# Mutating a nanobody against an SH3 domain-containing protein

The target was an SH3 domain-containing protein from Enterobacterales, possibly a single domain of it.

Target sequence: MRLILFLSFLVSSFLSWGECSDINISAEQKQSLNSTAESNYIVKYKSRVYFYSAPDEMCRIKNIFIIKNDVVSIYAEYKGFSSVMFFRKNGDPVSGWIHSDSIEPIGTGVGPKE

Starting nanobody, numbered sequentially along the chain: QVQLVESGGGSVQAGGSLRLSCAASGSTSSTFTYGWFRQAPGKEREGVAALYARFNYTYYANSVKGRFTVSLDNAKNTVYLQMNSLKPEDTALYYCAATGGVVRSWDDPSDYAYWGQGTQVTVSA

The two are predicted to dock like this:
């Protein structure tokens, strides 16, 4: 029992680590492009929203995140992830994937009302 | 498996113009982020410009804003760097870089997965 679970865990880990670049290629072929007039979204989660190098749970980047009320531009969605651009306070852009359910469209006004 | 090949480098007098090309081949994507970097003798490699094809967005080092323009021809998988009003301090080996992944900082070489061999630009006074 324990040896079988250990081998399953190891196999899953290796497959996931090796494929983030390939996952991005697949996502670019299959993603749903944002076709709405509103491309600006706001982070609604109270906890940290981490960036992912690819739209897969195993591709999380440890030290890059955004927080509630941060604003992002959305390009596309794939498998529950949104491809976004975020601007740091100094104006420098950051791009990557975040969980789609962590954000919501900004209304007609500038900034959040919550 | 992406290969990047720069071309268009050369020698020009100050105030002149050059257009660099970066032809991408292999497993390329129309949504890659492209970066132009340069390295002058005795200096560290520095970011010049970035093109976020996914967002149709361009960003420039302060030292080149208004003089340099980056663009992409998706049909040819080719990125261009138009360099106008060249100065002697623009003399460097210019590199094209690309990635389909996260770009934490537009000018951080470690965020770019693919690199060209470089093309030399020399600007004489």
């Amino acid at each position: 029992m324990r040896l079988i679970l250990f081998l399953s865990f190891l196999v899953s880990s290796f497959l996931s680590w090796g494929e983030c670049s390939d996952i991005n290629i697949s996502a670019e072929q299959k993603q749903s492009l944002n076709s709405t007039a509103e491309s600006n979204y706001i982070v609604k989660y109270k906890s940290r929203v981490y960036f992912y190098s690819a739209p897969d749970e195993m591709c999380r980047i440890k030290n890059i995140f955004i927080i509630k009320n941060d604003v992002v531009s959305i390009y596309a969605e794939y498998k529950g992830f949104s491809s976004v651009m975020f601007f740091r306070k100094n104006g420098d852009p950051v791009s990557g994937w975040i969980h789609s359910d962590s954000i919501e469209p900004i209304g007609t006004g500038v900034g959040p009302k919550e | 498996q992406v290969q990047l090949v720069e071309s268009g480098g050369g020698s020009v007098q100050a105030g002149g113009s050059l257009r660099l090309s970066c032809a991408a081949s292999g497993s390329t994507s129309s949504t890659f982020t492209y970066g132009w970097f340069r390295q002058a003798p005795g200096k560290e490699r520095e970011g010049v410009a970035a093109l976020y094809a996914r967002f149709n967005y361009t960003y420039y080092a302060n030292s080149v804003k208004g003089r340099f323009t980056v663009s992409l021809d998706n049909a040819k998988n080719t990125v261009y760097l138009q360099m106008n009003s060249l100065k002697p301090e623009d003399t460097a080996l210019y590199y094209c870089a690309a990635t389909g992944g996260v770009v934490r900082s537009w000018d951080d070489p470690s965020d770019y997965a693919y690199w060209g061999q470089g093309t030399q630009v020399t600007v004489s006074a």

All structures were computer models, and the effects on binding were predicted from them rather than measured.

Design 1. The starting nanobody, the first reference, received T31W and Y59W. Thr31 in CDR1 had hydrogen-bonded to target Glu28 and touched Tyr75, while Tyr59 in CDR2 had met target Gly91 and Pro93 and hydrogen-bonded to Asp92. With these mutations introduced, the prediction was much looser binding. The variant could not be placed reliably on the target, so contacts offered no explanation, and both mutations were discarded.

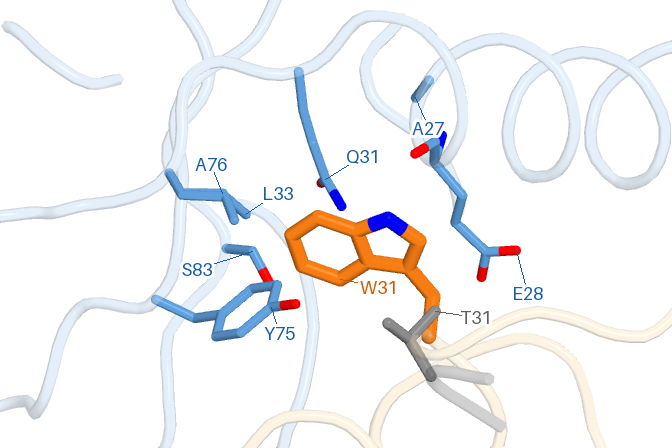
T31W laid onto the earlier pose near target Glu28 and Tyr75, with the old side chain gray, the new one orange and target residues blue. Here and below, any dashes link polar atoms that lie close in one sampled model; the text follows the consensus of the predictions, so the two can differ.

Design 2. R54V replaced a CDR2 arginine that hydrogen-bonded to target Gln31 and Ser83 and lay against Tyr75. Predicted binding after the mutation was weaker. Valine kept the Tyr75 contact but could form neither hydrogen bond, which suggested that the site favored a long side chain with a polar tip. Arg54 was retained.

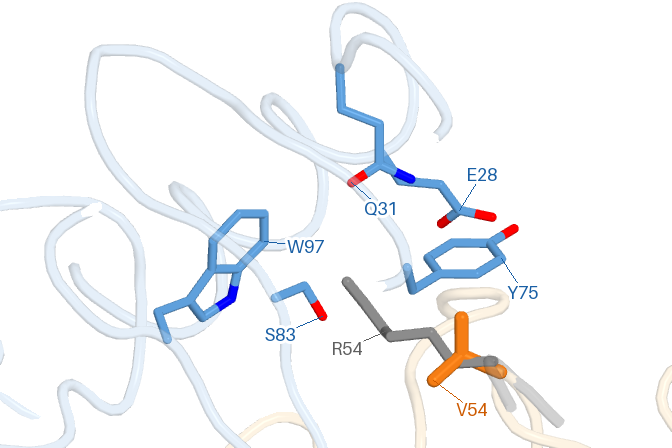
R54V with target Gln31, Tyr75 and Ser83.

Design 3. G100W and W106F both lay in CDR3. Gly100 had made a backbone hydrogen bond to target Asn24, and Trp106 had rested on target Asp92. When binding was assessed, the variant was predicted to bind more strongly than the reference. Trp100 lay against Asn24 and Ile25 of the target helix, whereas Phe106 only grazed target Pro93. Covering the helix with a broad ring was a plausible source of the gain, although neither mutation was tested alone. This design became the reference.

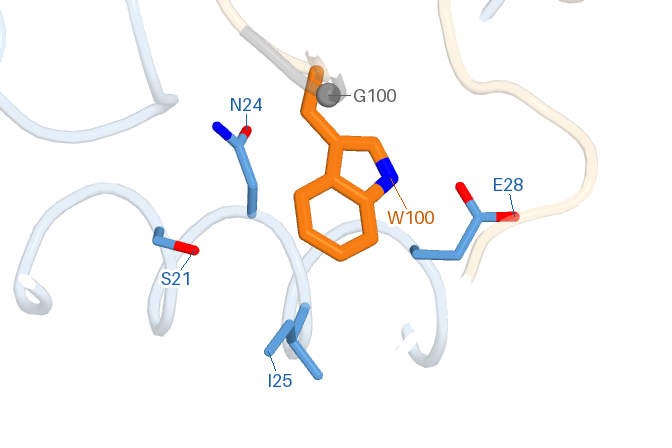
G100W with target Ser21, Asn24, Ile25 and Glu28.

Design 4. G101N and V102F altered adjacent CDR3 positions. Gly101 had only brushed target Asn24, Ser53 and Ser95, and Val102 had touched target Ile61 and Gly96. The expectation from modelling was that the pair strengthened binding. Asn101 made a backbone hydrogen bond to target Ser95 and lay against Trp97, while Phe102 reached target Phe51, Ser53, Ile61 and Ile64. The ring probably filled this largely hydrophobic patch better than valine, but either mutation could have contributed. Both were carried into the new reference.

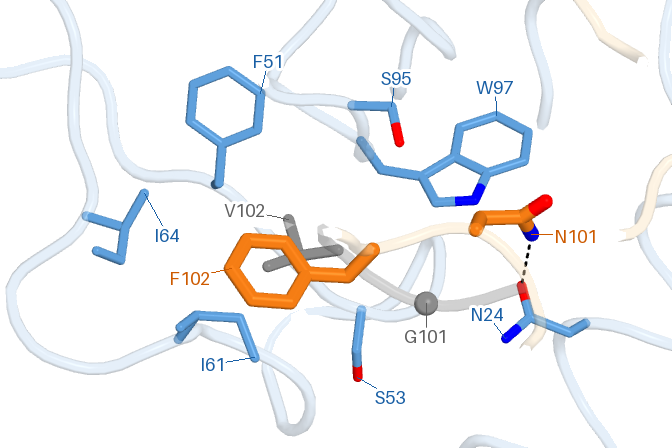
G101N and V102F with target Phe51, Ile61, Ile64, Ser95 and Trp97.

Design 5. T31S was combined with Y59L. In the reference, Thr31 touched target Tyr75, and Tyr59 covered target Gly91 to Pro93 and hydrogen-bonded to Asp92. Introducing the pair left predicted binding about steady. Ser31 kept the Tyr75 contact and hydrogen-bonded to target Glu28, while Leu59 touched only Pro93. Either the contacts lost at position 59 mattered little, or the serine made up for them. The reference was unchanged.

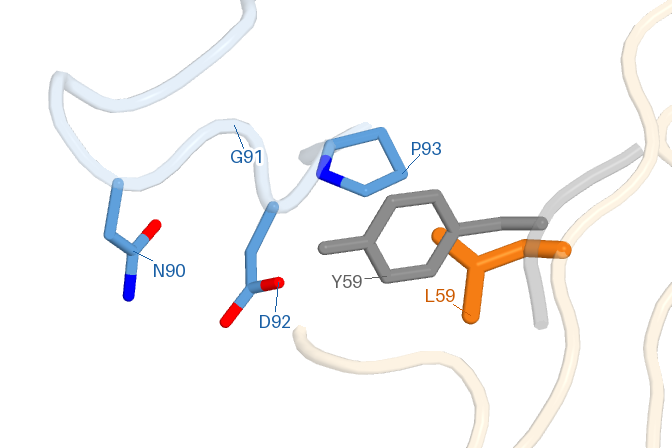
Y59L with target Gly91, Asp92 and Pro93.

Design 6. Y59W was paired with V103L. Tyr59 had lain on the target's Gly91 to Pro93 stretch, and Val103 in CDR3 had formed a backbone-to-backbone hydrogen bond with target Ser95. Binding after these mutations was computed to be much weaker. Trp59 found no stable contact, and Leu103 lost the hydrogen bond and merely skimmed target Pro93 to Ser95. The larger side chains may have prevented close approach to this strand. Neither was kept.

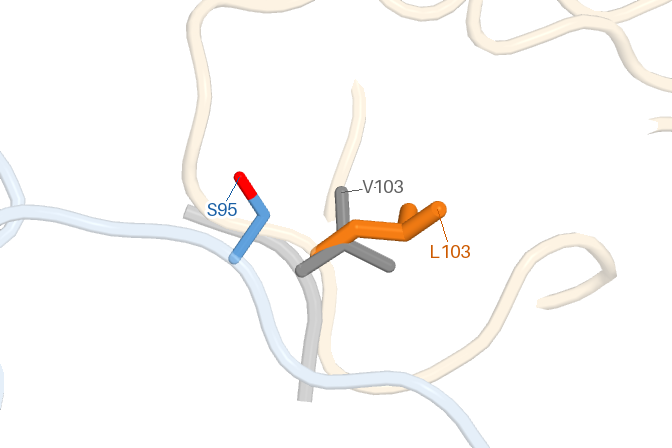
V103L with target Ser95.

Design 7. R104F replaced a CDR3 arginine that touched target Ile64 and made a backbone hydrogen bond to target Arg88. On assessment, the variant was expected to bind less strongly than the reference. Phenylalanine contacted target Ile64, Arg88 and Val94, but the hydrogen bond disappeared. The added nonpolar contact apparently did not repay the loss of arginine, which was retained.

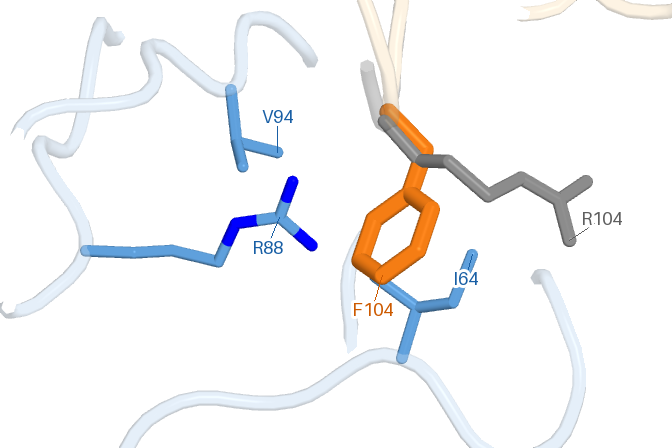
R104F with target Ile64, Arg88 and Val94.

Design 8. Y52E and R54K both lay in CDR2. Tyr52 had covered target Met85, Pro93 and Ser95, and Arg54 had hydrogen-bonded to target Gln31 and touched Tyr75. The forecast was that the pair greatly weakened binding. No dependable arrangement of the complex emerged. Placing a charge against methionine and proline would be costly, but this remained conjecture, and the lysine's share was unknown. The reference stood.

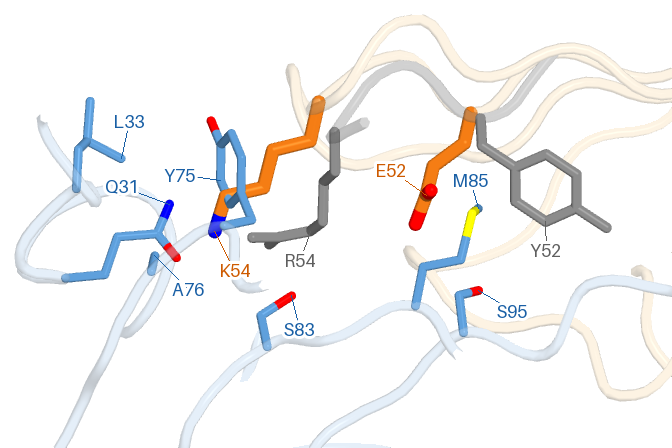
Y52E and R54K laid onto the earlier pose near target Gln31, Tyr75, Met85 and Ser95.

Design 9. F55H and F102Y exchanged two phenylalanines. Phe55 in CDR2 had lain against target Ser73, Tyr75, Val84 and Met85, and Phe102 against target Phe51, Ser53, Ile61 and Ile64. With both introduced, the modelled binding was far looser. His55 kept only Tyr75 and Met85, and Tyr102 only Ser53 and Ile61. More polar rings seemed ill suited to these largely nonpolar surfaces, though their effects could not be separated. Both phenylalanines stayed.

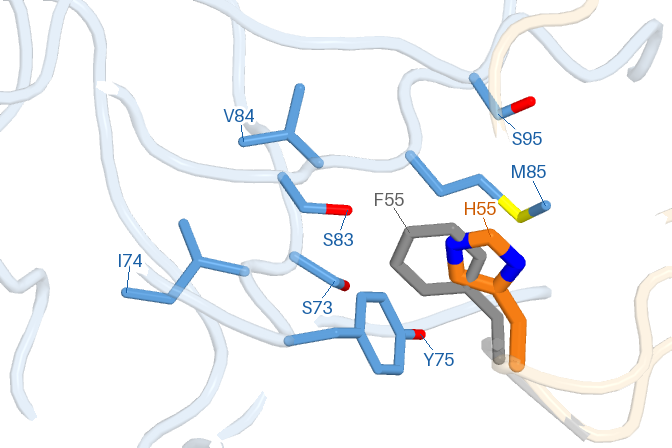
F55H with target Ser73, Tyr75, Val84 and Met85.

Design 10. R54G and F55L changed neighbors that both touched target Tyr75. Arg54 also hydrogen-bonded to target Gln31, and Phe55 also met target Ser73, Val84 and Met85. Predicted binding afterward was much weaker. Gly54 lost the hydrogen bond and scarcely reached Tyr75, and Leu55 lost Val84. Shrinking both side chains probably left this face of the target poorly covered, and the pair was dropped.

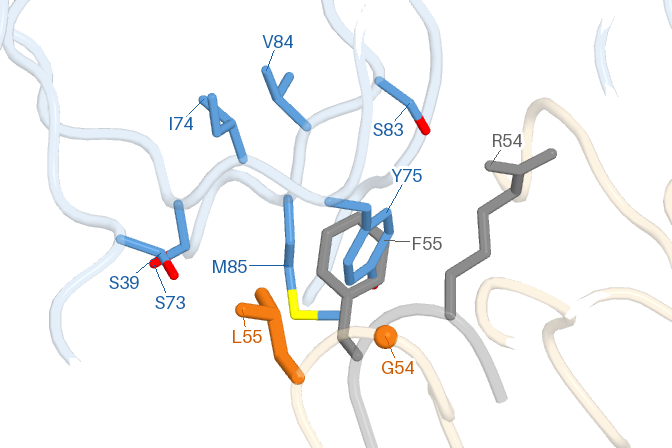
R54G and F55L with target Ser73, Tyr75, Val84 and Met85.

Design 11. V103H replaced the valine whose backbone paired with that of target Ser95. Assessed against the reference, the variant was predicted to bind far less strongly. Yet His103 preserved the bond and touched target Ile61, and binder Phe102 gained its own backbone bond to Ser95. The contacts thus did not explain the loss, although a compact, beta-branched residue may have better supported the strand-like shape of the loop. Val103 remained.

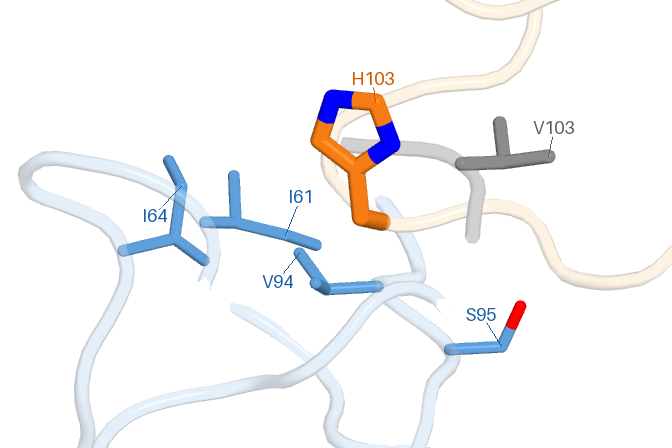
V103H with target Ile61, Ile64, Val94 and Ser95.

Design 12. N101F and V103W changed two residues that made backbone hydrogen bonds to target Ser95, with Asn101 also touching target Trp97. The calculation suggested that they sharply weakened binding. Phe101 lay along target Ser95 to Trp97, and Trp103 touched target Ile61 and Ile64 and made a backbone bond to Arg88. However, the nanobody shifted, and CDR2 lost contacts with target Gln31, Val84 and Ser95. The added bulk seemed to fit only at the expense of another loop, and neither mutation was adopted.

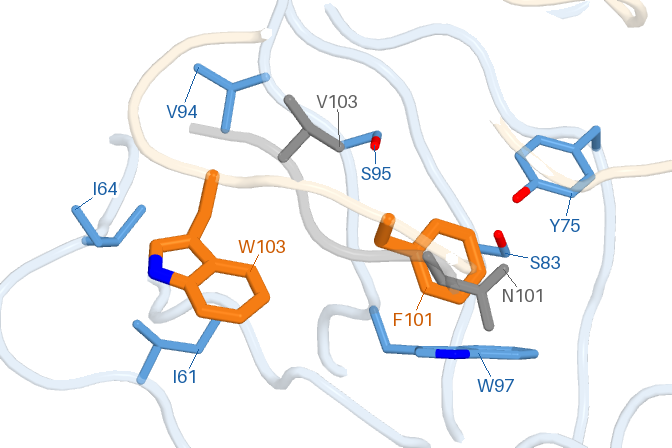
N101F and V103W with target Ile61, Ile64, Ser95 and Trp97.

Design 13. Y52S and Y59F replaced two CDR2 tyrosines. Tyr52 had contacted target Met85, Pro93 and Ser95, and Tyr59 had covered target Gly91 to Pro93 and bonded to Asp92. Introducing them gave much looser binding in the prediction. Ser52 hardly reached Met85, and Phe59 held no lasting contact. Binder Phe55 and Phe106 picked up contacts with the surface Tyr52 had covered, apparently without making up the loss. Both tyrosines were kept.

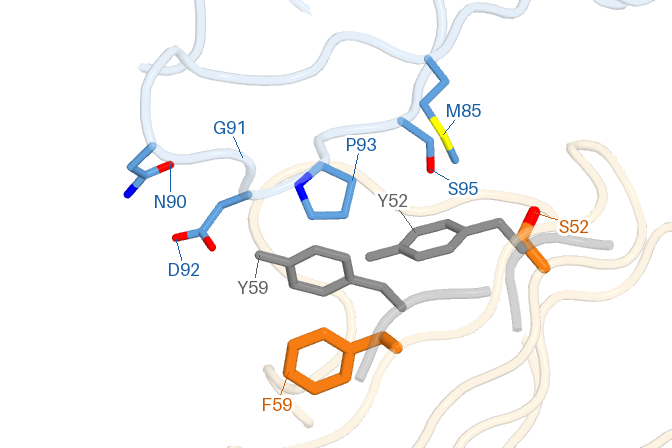
Y52S and Y59F with target Met85, Asp92, Pro93 and Ser95.

Design 14. Y59E was combined with R104P. Tyr59 had hydrogen-bonded to target Asp92, and Arg104 had touched target Ile64 and made a backbone bond to Arg88. Binding after the pair was expected to be weaker. Pro104 preserved both interactions, while Glu59 touched target Pro93 but brought its negative charge close to Asp92. Repulsion was a likely cause, although proline might also have strained CDR3. The reference was retained.

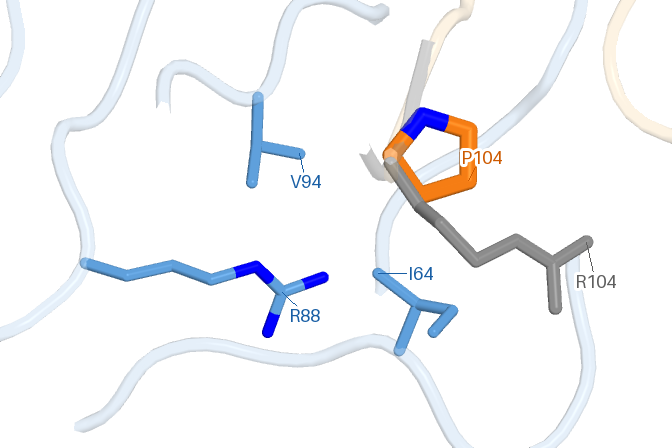
R104P with target Ile64, Arg88 and Val94.

Design 15. F55L and N101F were now tried together. Phe55 had spanned target Ser73, Tyr75, Val84 and Met85, and Asn101 had engaged target Ser95 and Trp97. When assessed, the variant was computed to bind much less strongly than the reference. Leu55 made only glancing contact with Tyr75 and Met85, and Phe101 touched target Ser83 and Ser95 without the backbone bond. Hydrogen bonds from binder Arg54 and Tyr59 also vanished, suggesting a broadly poorer fit. Both mutations were set aside.

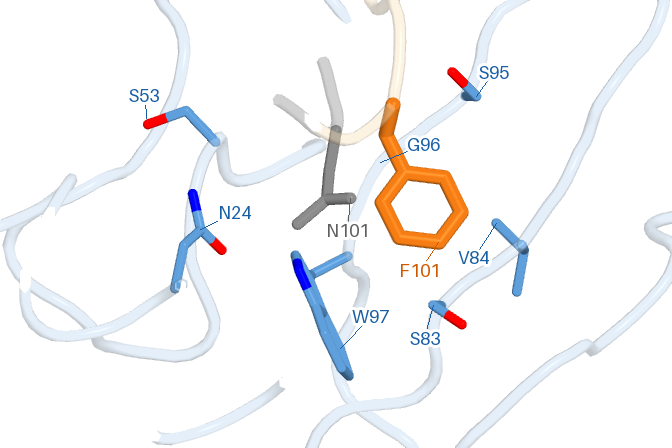
N101F with target Ser83, Ser95 and Trp97.

Design 16. R54H replaced the arginine that bonded to target Gln31 and rested on Tyr75. The modelling indicated that it greatly weakened binding. Like valine, histidine kept the Tyr75 contact but lost the bond to Gln31. Polarity alone therefore seemed insufficient without arginine's reach, although the contacts did not show why the penalty was so large. Arg54 again stayed.

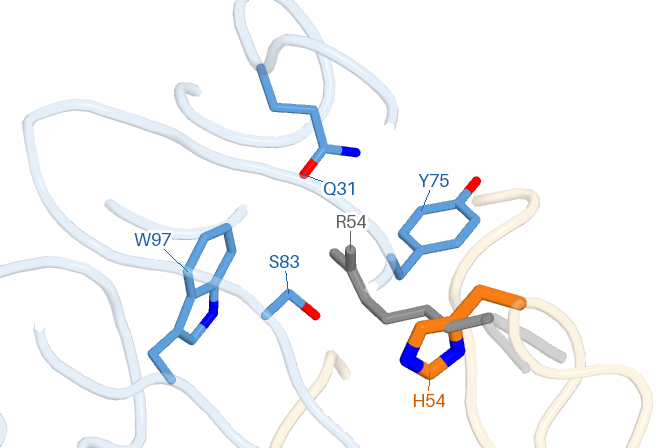
R54H with target Gln31, Tyr75 and Ser83.

Design 17. P109L changed a CDR3 proline that had no stable contact with the target. With it introduced, the prediction was tighter binding. Leu109 made no stable contact either, but other binder residues adjusted. Tyr57 and Tyr59 hydrogen-bonded to the backbone of target Gly91 and Asn90, respectively, and Ser105 bonded to target Asp92, while Tyr59 gave up its Asp92 bond and Pro93 contact. The effect was presumably indirect, perhaps because removing proline let CDR3 settle differently. This design became the reference.

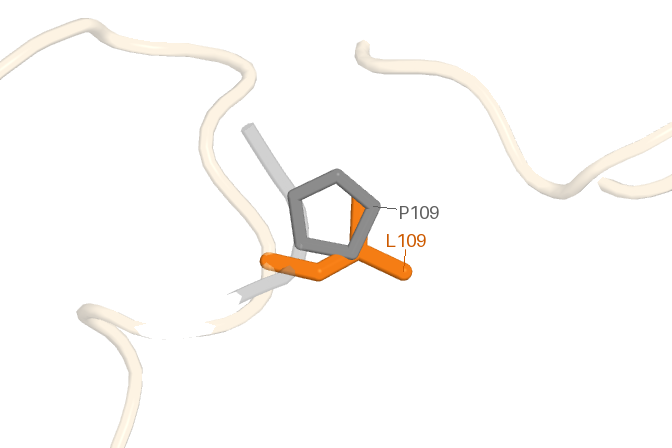
P109L, with no target residue close enough to be drawn.

Design 18. Y57F removed the hydroxyl from a CDR2 tyrosine that lay against target Met85, Phe87 and Pro93 and hydrogen-bonded to the Gly91 backbone. Predicted binding after the mutation was weaker. Phe57 preserved the ring contacts but lost the hydrogen bond, and binder Tyr59 returned from target Asn90 to Asp92 and Pro93. The hydroxyl probably helped secure CDR2 on this part of the target, and Tyr57 was retained.

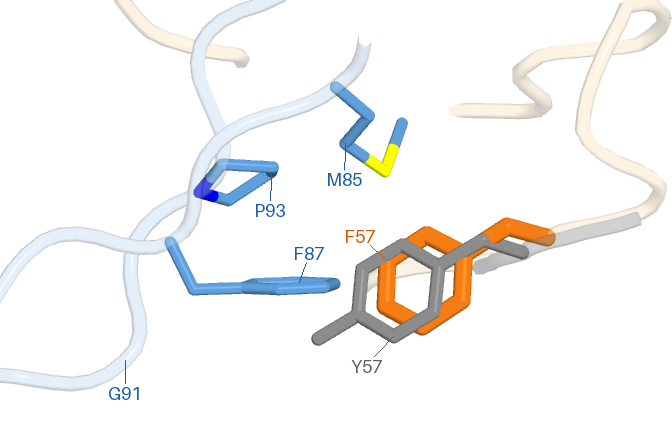
Y57F with target Met85, Phe87, Gly91 and Pro93.

The best design overall was design 17, which carried G100W, G101N, V102F, W106F and P109L, all in CDR3. Its interface was modelled with confidence, and it was predicted to bind far more strongly than the starting nanobody.

Final sequence: QVQLVESGGGSVQAGGSLRLSCAASGSTSSTFTYGWFRQAPGKEREGVAALYARFNYTYYANSVKGRFTVSLDNAKNTVYLQMNSLKPEDTALYYCAATWNFVRSFDDLSDYAYWGQGTQVTVSA

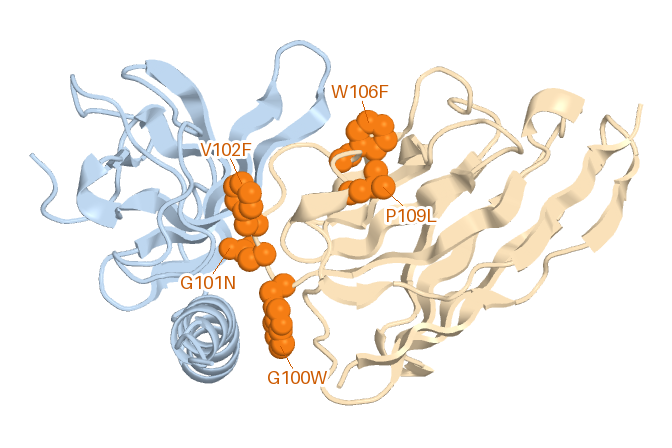
The final complex, with the target pale blue, the binder pale orange and the side chains that differ from the start as orange spheres.

For this target, the predictions favored a CDR3 with large aromatic residues at two sites: Trp100 against the target helix at Asn24, Ile25 and Glu28, and Phe102 on the patch formed by target Phe51, Ile61 and Ile64. Both arrived with partner mutations, so their individual contributions remained inferred. Asn101 and a compact Val103 supported backbone bonding to target Ser95, Arg104 was preferred to phenylalanine near target Ile64 and Arg88, and leucine was preferred to proline at position 109, outside the interface.

In CDR2, the predictions favored aromatic rings at 52, 55 and 57 over the surface around target Met85, a hydroxyl at 57 for the target Gly91 backbone, and the long, polar Arg54, which in the final model reached target Glu28, Gln31 and Ser83. In CDR1, small hydroxyl-bearing residues at 29 and 31 suited target Glu28. The changes to avoid, several seen only in pairs, were shortening Arg54, enlarging Val103, placing smaller or more polar residues at 52 or 55, adding a hydroxyl to Phe102, and putting tryptophan or a negative charge at position 59 beside target Asp92.